The target is the bacterial thiamine biosynthesis protein ThiS.

Target sequence: MKEHISVMVNGVTEKVPRGKSLLWLKDILGEKDANMIVERNGVFVYPQQYDSVFVEDGDTIEFINPDFGG

Starting minibinder sequence: SKLIEAQRGFLRRLAAPQLHALALKKGVSEKDTDEFIDEFFENLSGERIAEIFREGKTDAERAKMVMNLGPISLNLRRDLLREAQ

All structures and binding effects described here are computed predictions, not experimental measurements.

What does F40V, in the binder's second helix, do to the starting design? Predicted binding is greatly reduced. Phe40 rests against the target's Val12, whereas the valine variant cannot be placed on the target with confidence. Valine is also hydrophobic, so the likely problem is its shorter reach and smaller surface.

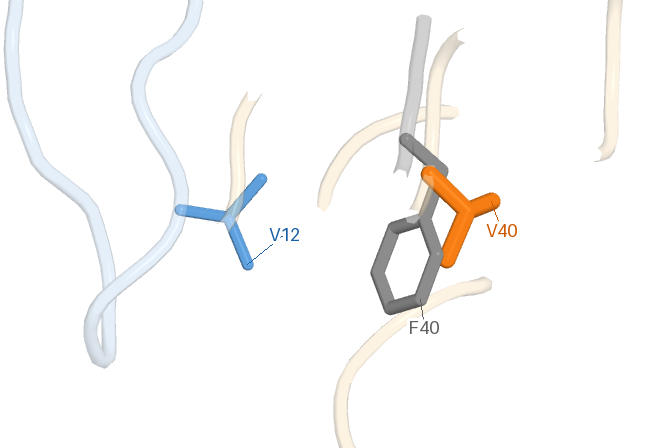
F40V, overlaid on the earlier design's pose, with the old side chain in gray, the new one in orange and the target's Val12 in blue. The close-ups each come from a single predicted structure, whose polar contacts are dashed; the text counts only contacts that most of the models share.

How does the starting design respond to R48T, in the third helix? The mutation is computed to be unfavorable. Arg48 lies against the target's Gly11 and forms a salt bridge with its Glu62, while threonine gives no reliable binding arrangement. A short, neutral side chain cannot supply that charge pair, which this particular design may need for support.

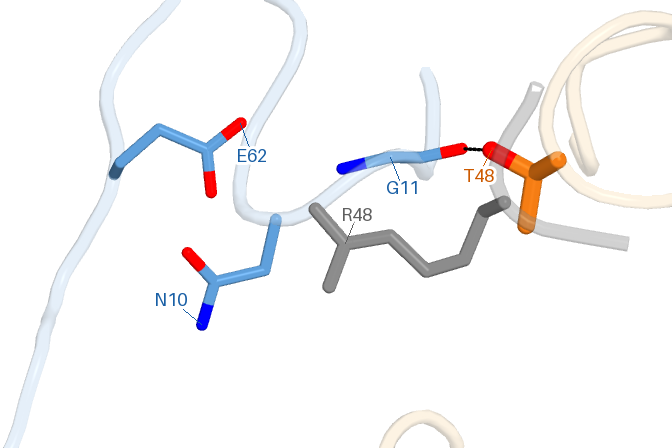
R48T near the target's Asn10, Gly11 and Glu62.

What about a longer neutral side chain at the same position, R48Q? Predicted binding is again reduced relative to the start, and the binder's placement is uncertain. Glutamine can form hydrogen bonds but no salt bridge to the target's Glu62, which suggests that length and polarity alone do not replace arginine in this background.

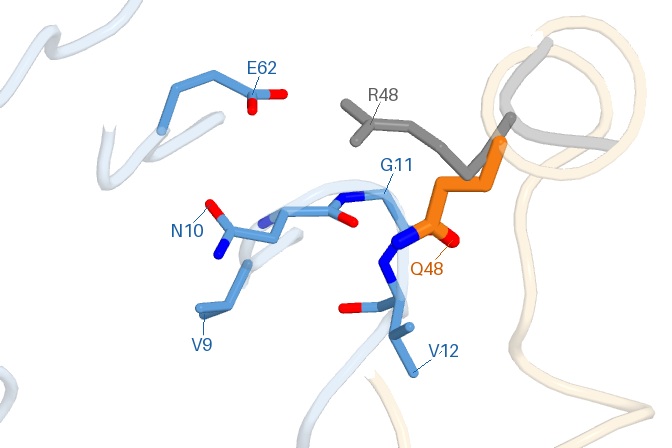
R48Q, overlaid on the earlier pose, with the target's Val9, Asn10, Gly11, Val12 and Glu62.

What follows from L44E, in the loop after the binder's second helix? It is computed to be strongly unfavorable. Leu44 only grazes the target's Gly11 and Val12, and the variant has no dependable pose, so the contacts do not explain an effect this large. A charge here might disturb the loop or be costly to shield from water.

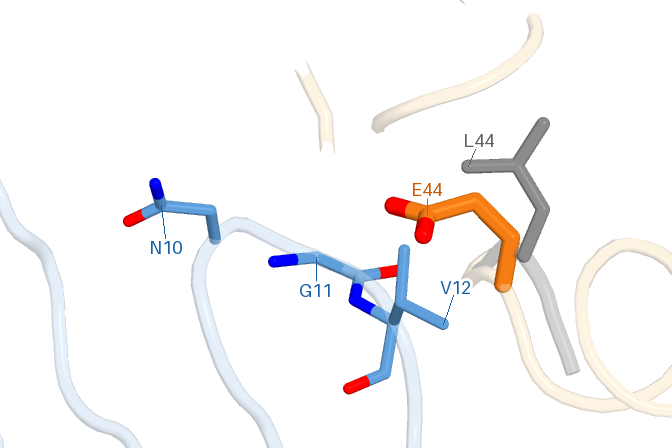
L44E, overlaid on the earlier pose, with the target's Asn10, Gly11 and Val12.

How does D79F, in the fourth helix, compare with the start? Predicted binding is sharply reduced. Asp79 touches the target's Ile28, which would seem a reasonable neighbor for a hydrophobic ring, yet the phenylalanine variant has no well-defined position on the target. The contacts leave this result unexplained.

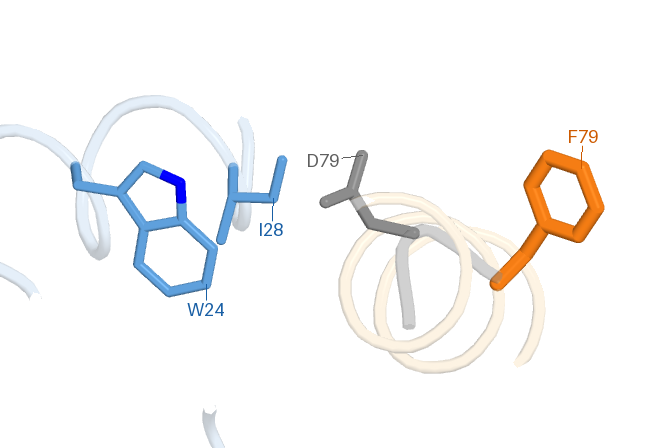
D79F near the target's Trp24 and Ile28.

What is the effect of L76R, on the same helix? The computed effect is highly unfavorable, and the start remains the best design so far. Leu76 nestles among the target's Glu14, Val16, Trp24 and Ile28, and with arginine no trustworthy complex emerges. Despite the nearby glutamate, this patch is mostly nonpolar and probably accommodates a long, charged side chain poorly.

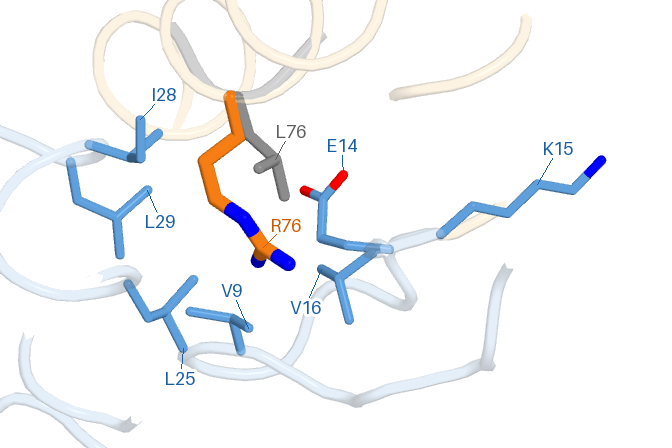
L76R, overlaid on the earlier pose, with the target's Val9, Glu14, Lys15, Val16, Leu25, Ile28 and Leu29.

What happens when the fourth helix takes P71S+I72M? Predicted binding is greatly improved, and this becomes the best design so far. Neither Pro71 nor Ser71 makes steady contact with the target. Ile72 touches the target's Leu29, while Met72 extends to Glu31 as well. The binder's Asn75 also gains a hydrogen bond to the backbone of Leu29, although Leu76 loses touch with the target's Ile28. Flexible methionine may fit the surface more closely, and removing proline may relax the helix, but this round cannot separate the mutations.

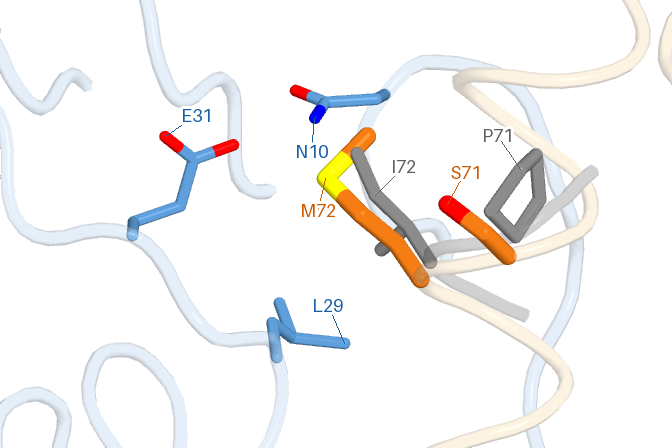
P71S+I72M with the target's Asn10, Leu29 and Glu31.

With that pair carried forward, what does N75H do? It is computed to be unfavorable and is dropped. Asn75 sits against the target's Leu29 and hydrogen bonds to its backbone, whereas His75 merely brushes Ile28, Leu29 and Gly30. The binder's Met72 also trades the target's Glu31 for Val9, Asn10 and Val12. The ring probably cannot reproduce the amide's hydrogen bond geometry, letting the helix shift.

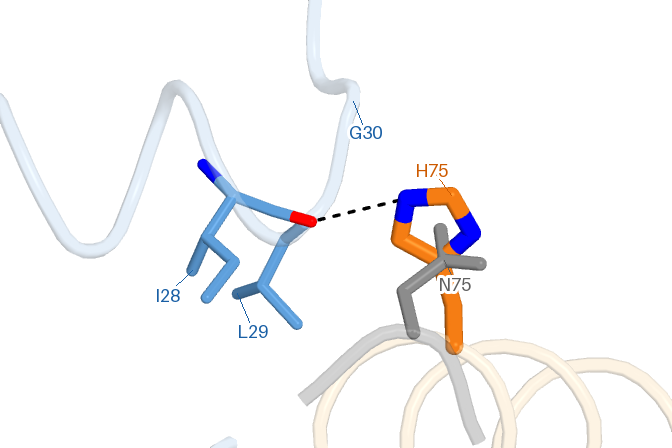
N75H near the target's Ile28, Leu29 and Gly30.

Does R78I, also in the fourth helix, change anything? Predicted binding is improved, and the mutation joins the best design so far. Neither Arg78 nor Ile78 consistently touches the target, but the binder's Leu76 regains its contact with the target's Ile28. The benefit therefore looks indirect, perhaps arising from how the helix sits.

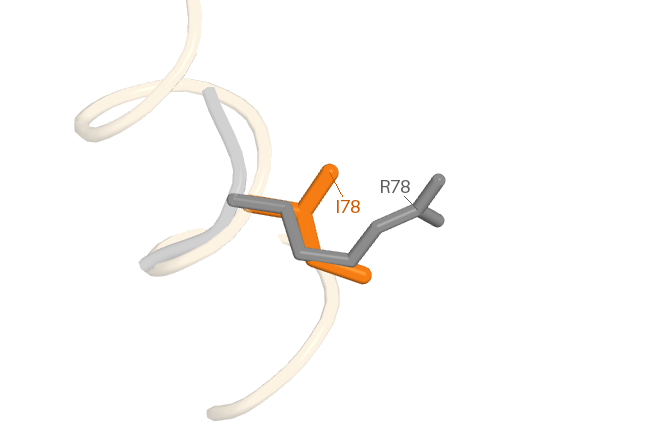
R78I, with no target residue close enough to be drawn.

How does that design fare with R48H+S73A, spanning the third and fourth helices? The pair is computed to be strongly unfavorable and is not kept. Beforehand, Arg48 touches the target's Asn10 and Gly11, hydrogen bonds to the Asn10 backbone and pairs with Glu62, while Ser73 hydrogen bonds to the target's Glu14. Afterward, the binder cannot be reliably placed. Histidine is shorter and mostly neutral, and alanine has no hydroxyl, so either or both could be responsible.

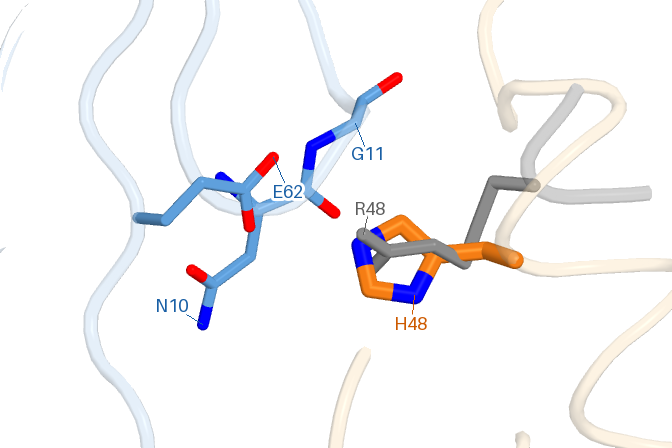
R48H near the target's Asn10, Gly11 and Glu62.

What comes of N43E+L76A, in the second and fourth helices? Predicted binding is greatly reduced, so neither is retained. Asn43 lies against the target's Thr13 and hydrogen bonds to its backbone, and Leu76 meets the target's Glu14, Trp24 and Ile28. The variant has no convincing pose. Glutamate lacks asparagine's side-chain hydrogen bond donor, and alanine would probably leave a gap in the nonpolar patch, but their shares of the loss are unknown.

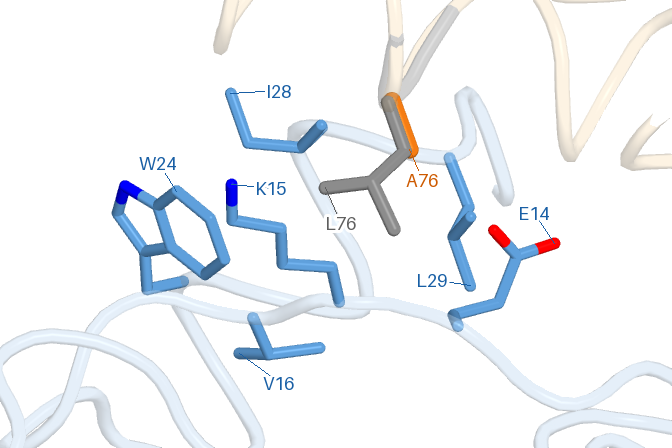
L76A, overlaid on the earlier pose, with the target's Glu14, Lys15, Val16, Trp24, Ile28 and Leu29.

What does D79Y do in the fourth helix? It is computed to be favorable and is carried into the best design so far. Where Asp79 reaches only the target's Ile28, Tyr79 spreads across Pro17, Trp24 and Ile28, a nonpolar surface that plausibly suits a broad ring. A ring alone is not a sufficient explanation, given the outcome of D79F. Tyrosine's hydroxyl may matter, or the intervening mutations may position the helix differently, since the two rings are tested in different backgrounds.

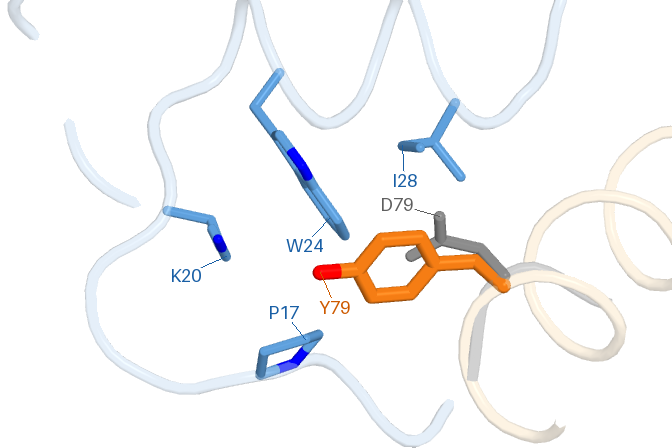
D79Y with the target's Pro17, Lys20, Trp24 and Ile28.

With Tyr79 in place, what is the result of S45L+R48E, in the loop and third helix? Predicted binding is essentially unchanged, and the best design so far stands. Leu45 keeps the backbone-to-backbone hydrogen bond with the target's Gly11, loses serine's additional bond to it, and leans on Met8 and Gly11. Glu48 retains Gly11 but gives up the target's Asn10 and Glu62. Elsewhere, the binder's Leu69 and Met72 pick up the target's Val12 and Asn10, respectively, and Asn43 loses its side-chain bond to the target's Thr13. Added packing may offset the lost polar contacts.

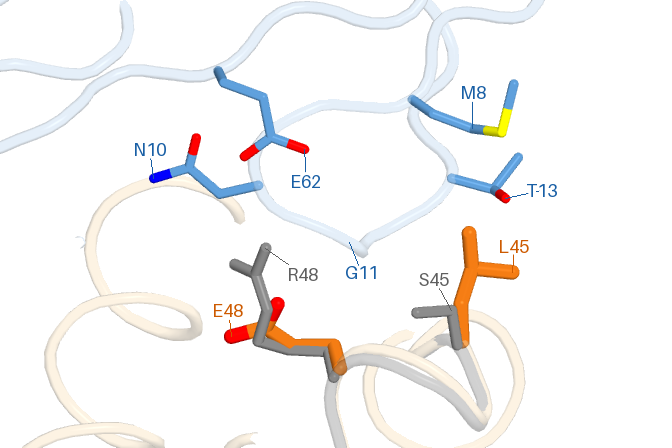
S45L+R48E with the target's Met8, Asn10, Gly11, Thr13 and Glu62.

And R48E+L80T, in the third and fourth helices? This combination is computed to be unfavorable and is set aside. Glu48 again holds only the target's Gly11, while Met72 gains the target's Asn10. Leu80 rests on the target's Lys15 and Pro17, but Thr80 only skims His4 and Lys15. The smaller, more polar threonine may sacrifice useful packing, though this round alone cannot assign the loss.

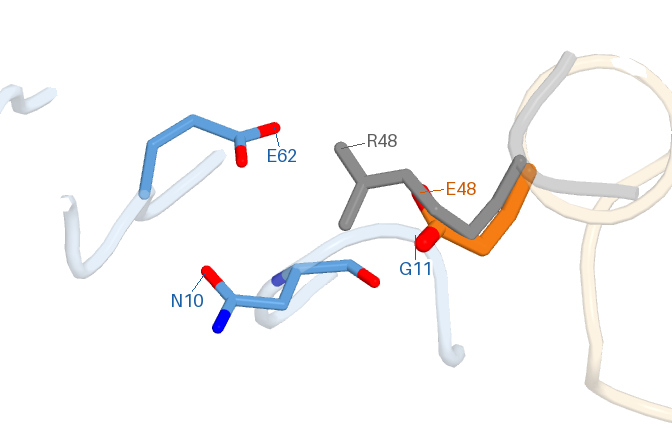
R48E near the target's Asn10, Gly11 and Glu62.

Where does R48Q+M72T, on those same helices, leave the design? Predicted binding stays about level, and the pair is not adopted. Gln48 keeps only the target's Gly11, and Thr72 keeps the target's Leu29 without reaching Glu31. Meanwhile, the binder's Ser45, Leu69 and Leu76 gain contacts with the target's Met8, Val12 and Leu29, respectively. These may compensate for what the shorter side chains give up.

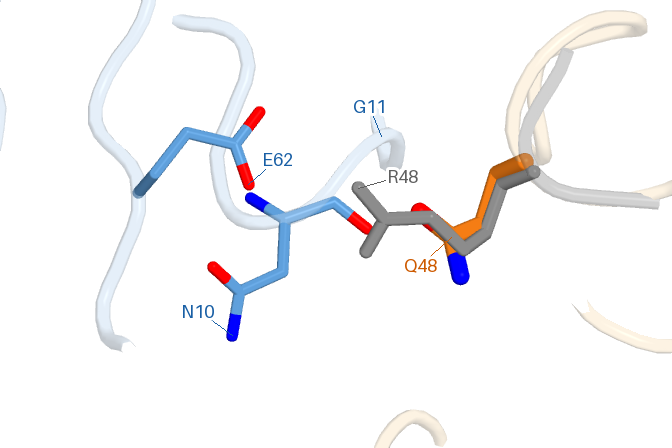
R48Q near the target's Asn10, Gly11 and Glu62.

What does R48E do by itself? Predicted binding is roughly unchanged, so Arg48 stays. Glu48 touches the target's Gly11 but loses Asn10 and the Glu62 salt bridge, while the binder's Leu69 and Met72 gain the target's Val12 and Asn10. Tolerance of a reversed charge suggests that the salt bridge is dispensable once the fourth helix is better seated. It also points to L80T as the source of the loss in R48E+L80T.

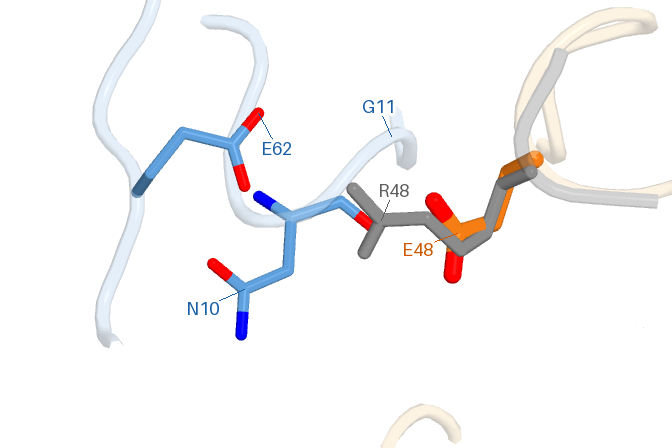
R48E with the target's Asn10, Gly11 and Glu62.

The best design overall carries P71S+I72M+R78I+D79Y, with a confidently modelled interface and greatly improved predicted binding relative to the start.

Final sequence: SKLIEAQRGFLRRLAAPQLHALALKKGVSEKDTDEFIDEFFENLSGERIAEIFREGKTDAERAKMVMNLGSMSLNLRIYLLREAQ

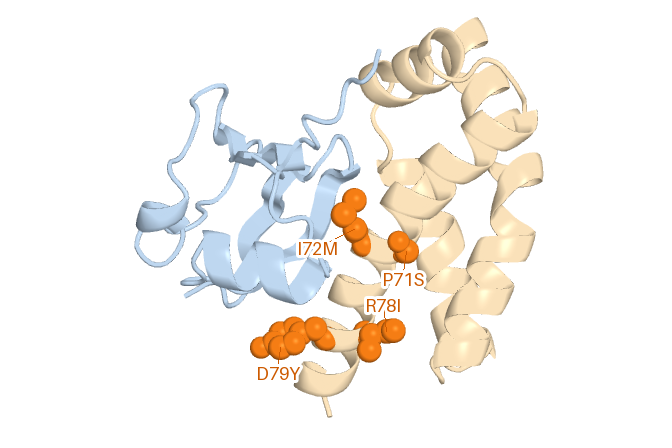
The whole final complex, with the target in pale blue, the binder in pale orange and side chains that differ from the start as orange spheres.

Against ThiS, the predictions favor a fourth helix that covers the target's nonpolar Pro17, Trp24, Ile28 and Leu29 with sizeable side chains: Met72, Leu76, Tyr79 and Leu80. Met72 arrives together with Ser71, and threonine is tolerated at 72 alongside R48Q, so methionine itself may not be essential. Ile78 appears to help indirectly. Around this patch, the binder's Asn75 is preferred to histidine for bonding to the target's Leu29 backbone, while Ser73 and Glu83 hydrogen bond to the target's Glu14 and His4, though neither is tested alone.

Along the target's stretch from Asn10 to Thr13, the predictions favor the binder's large Phe40 against Val12, with Asn43 and Ser45 pairing backbone to backbone with Thr13 and Gly11. Arg48 and its salt bridge to the target's Glu62 seem to matter in the starting design but little in the final one. The binder changes that the predictions advise against are smaller side chains at 40 and 80, glutamate at 44, arginine at 76 and, at least in the starting background, phenylalanine at 79.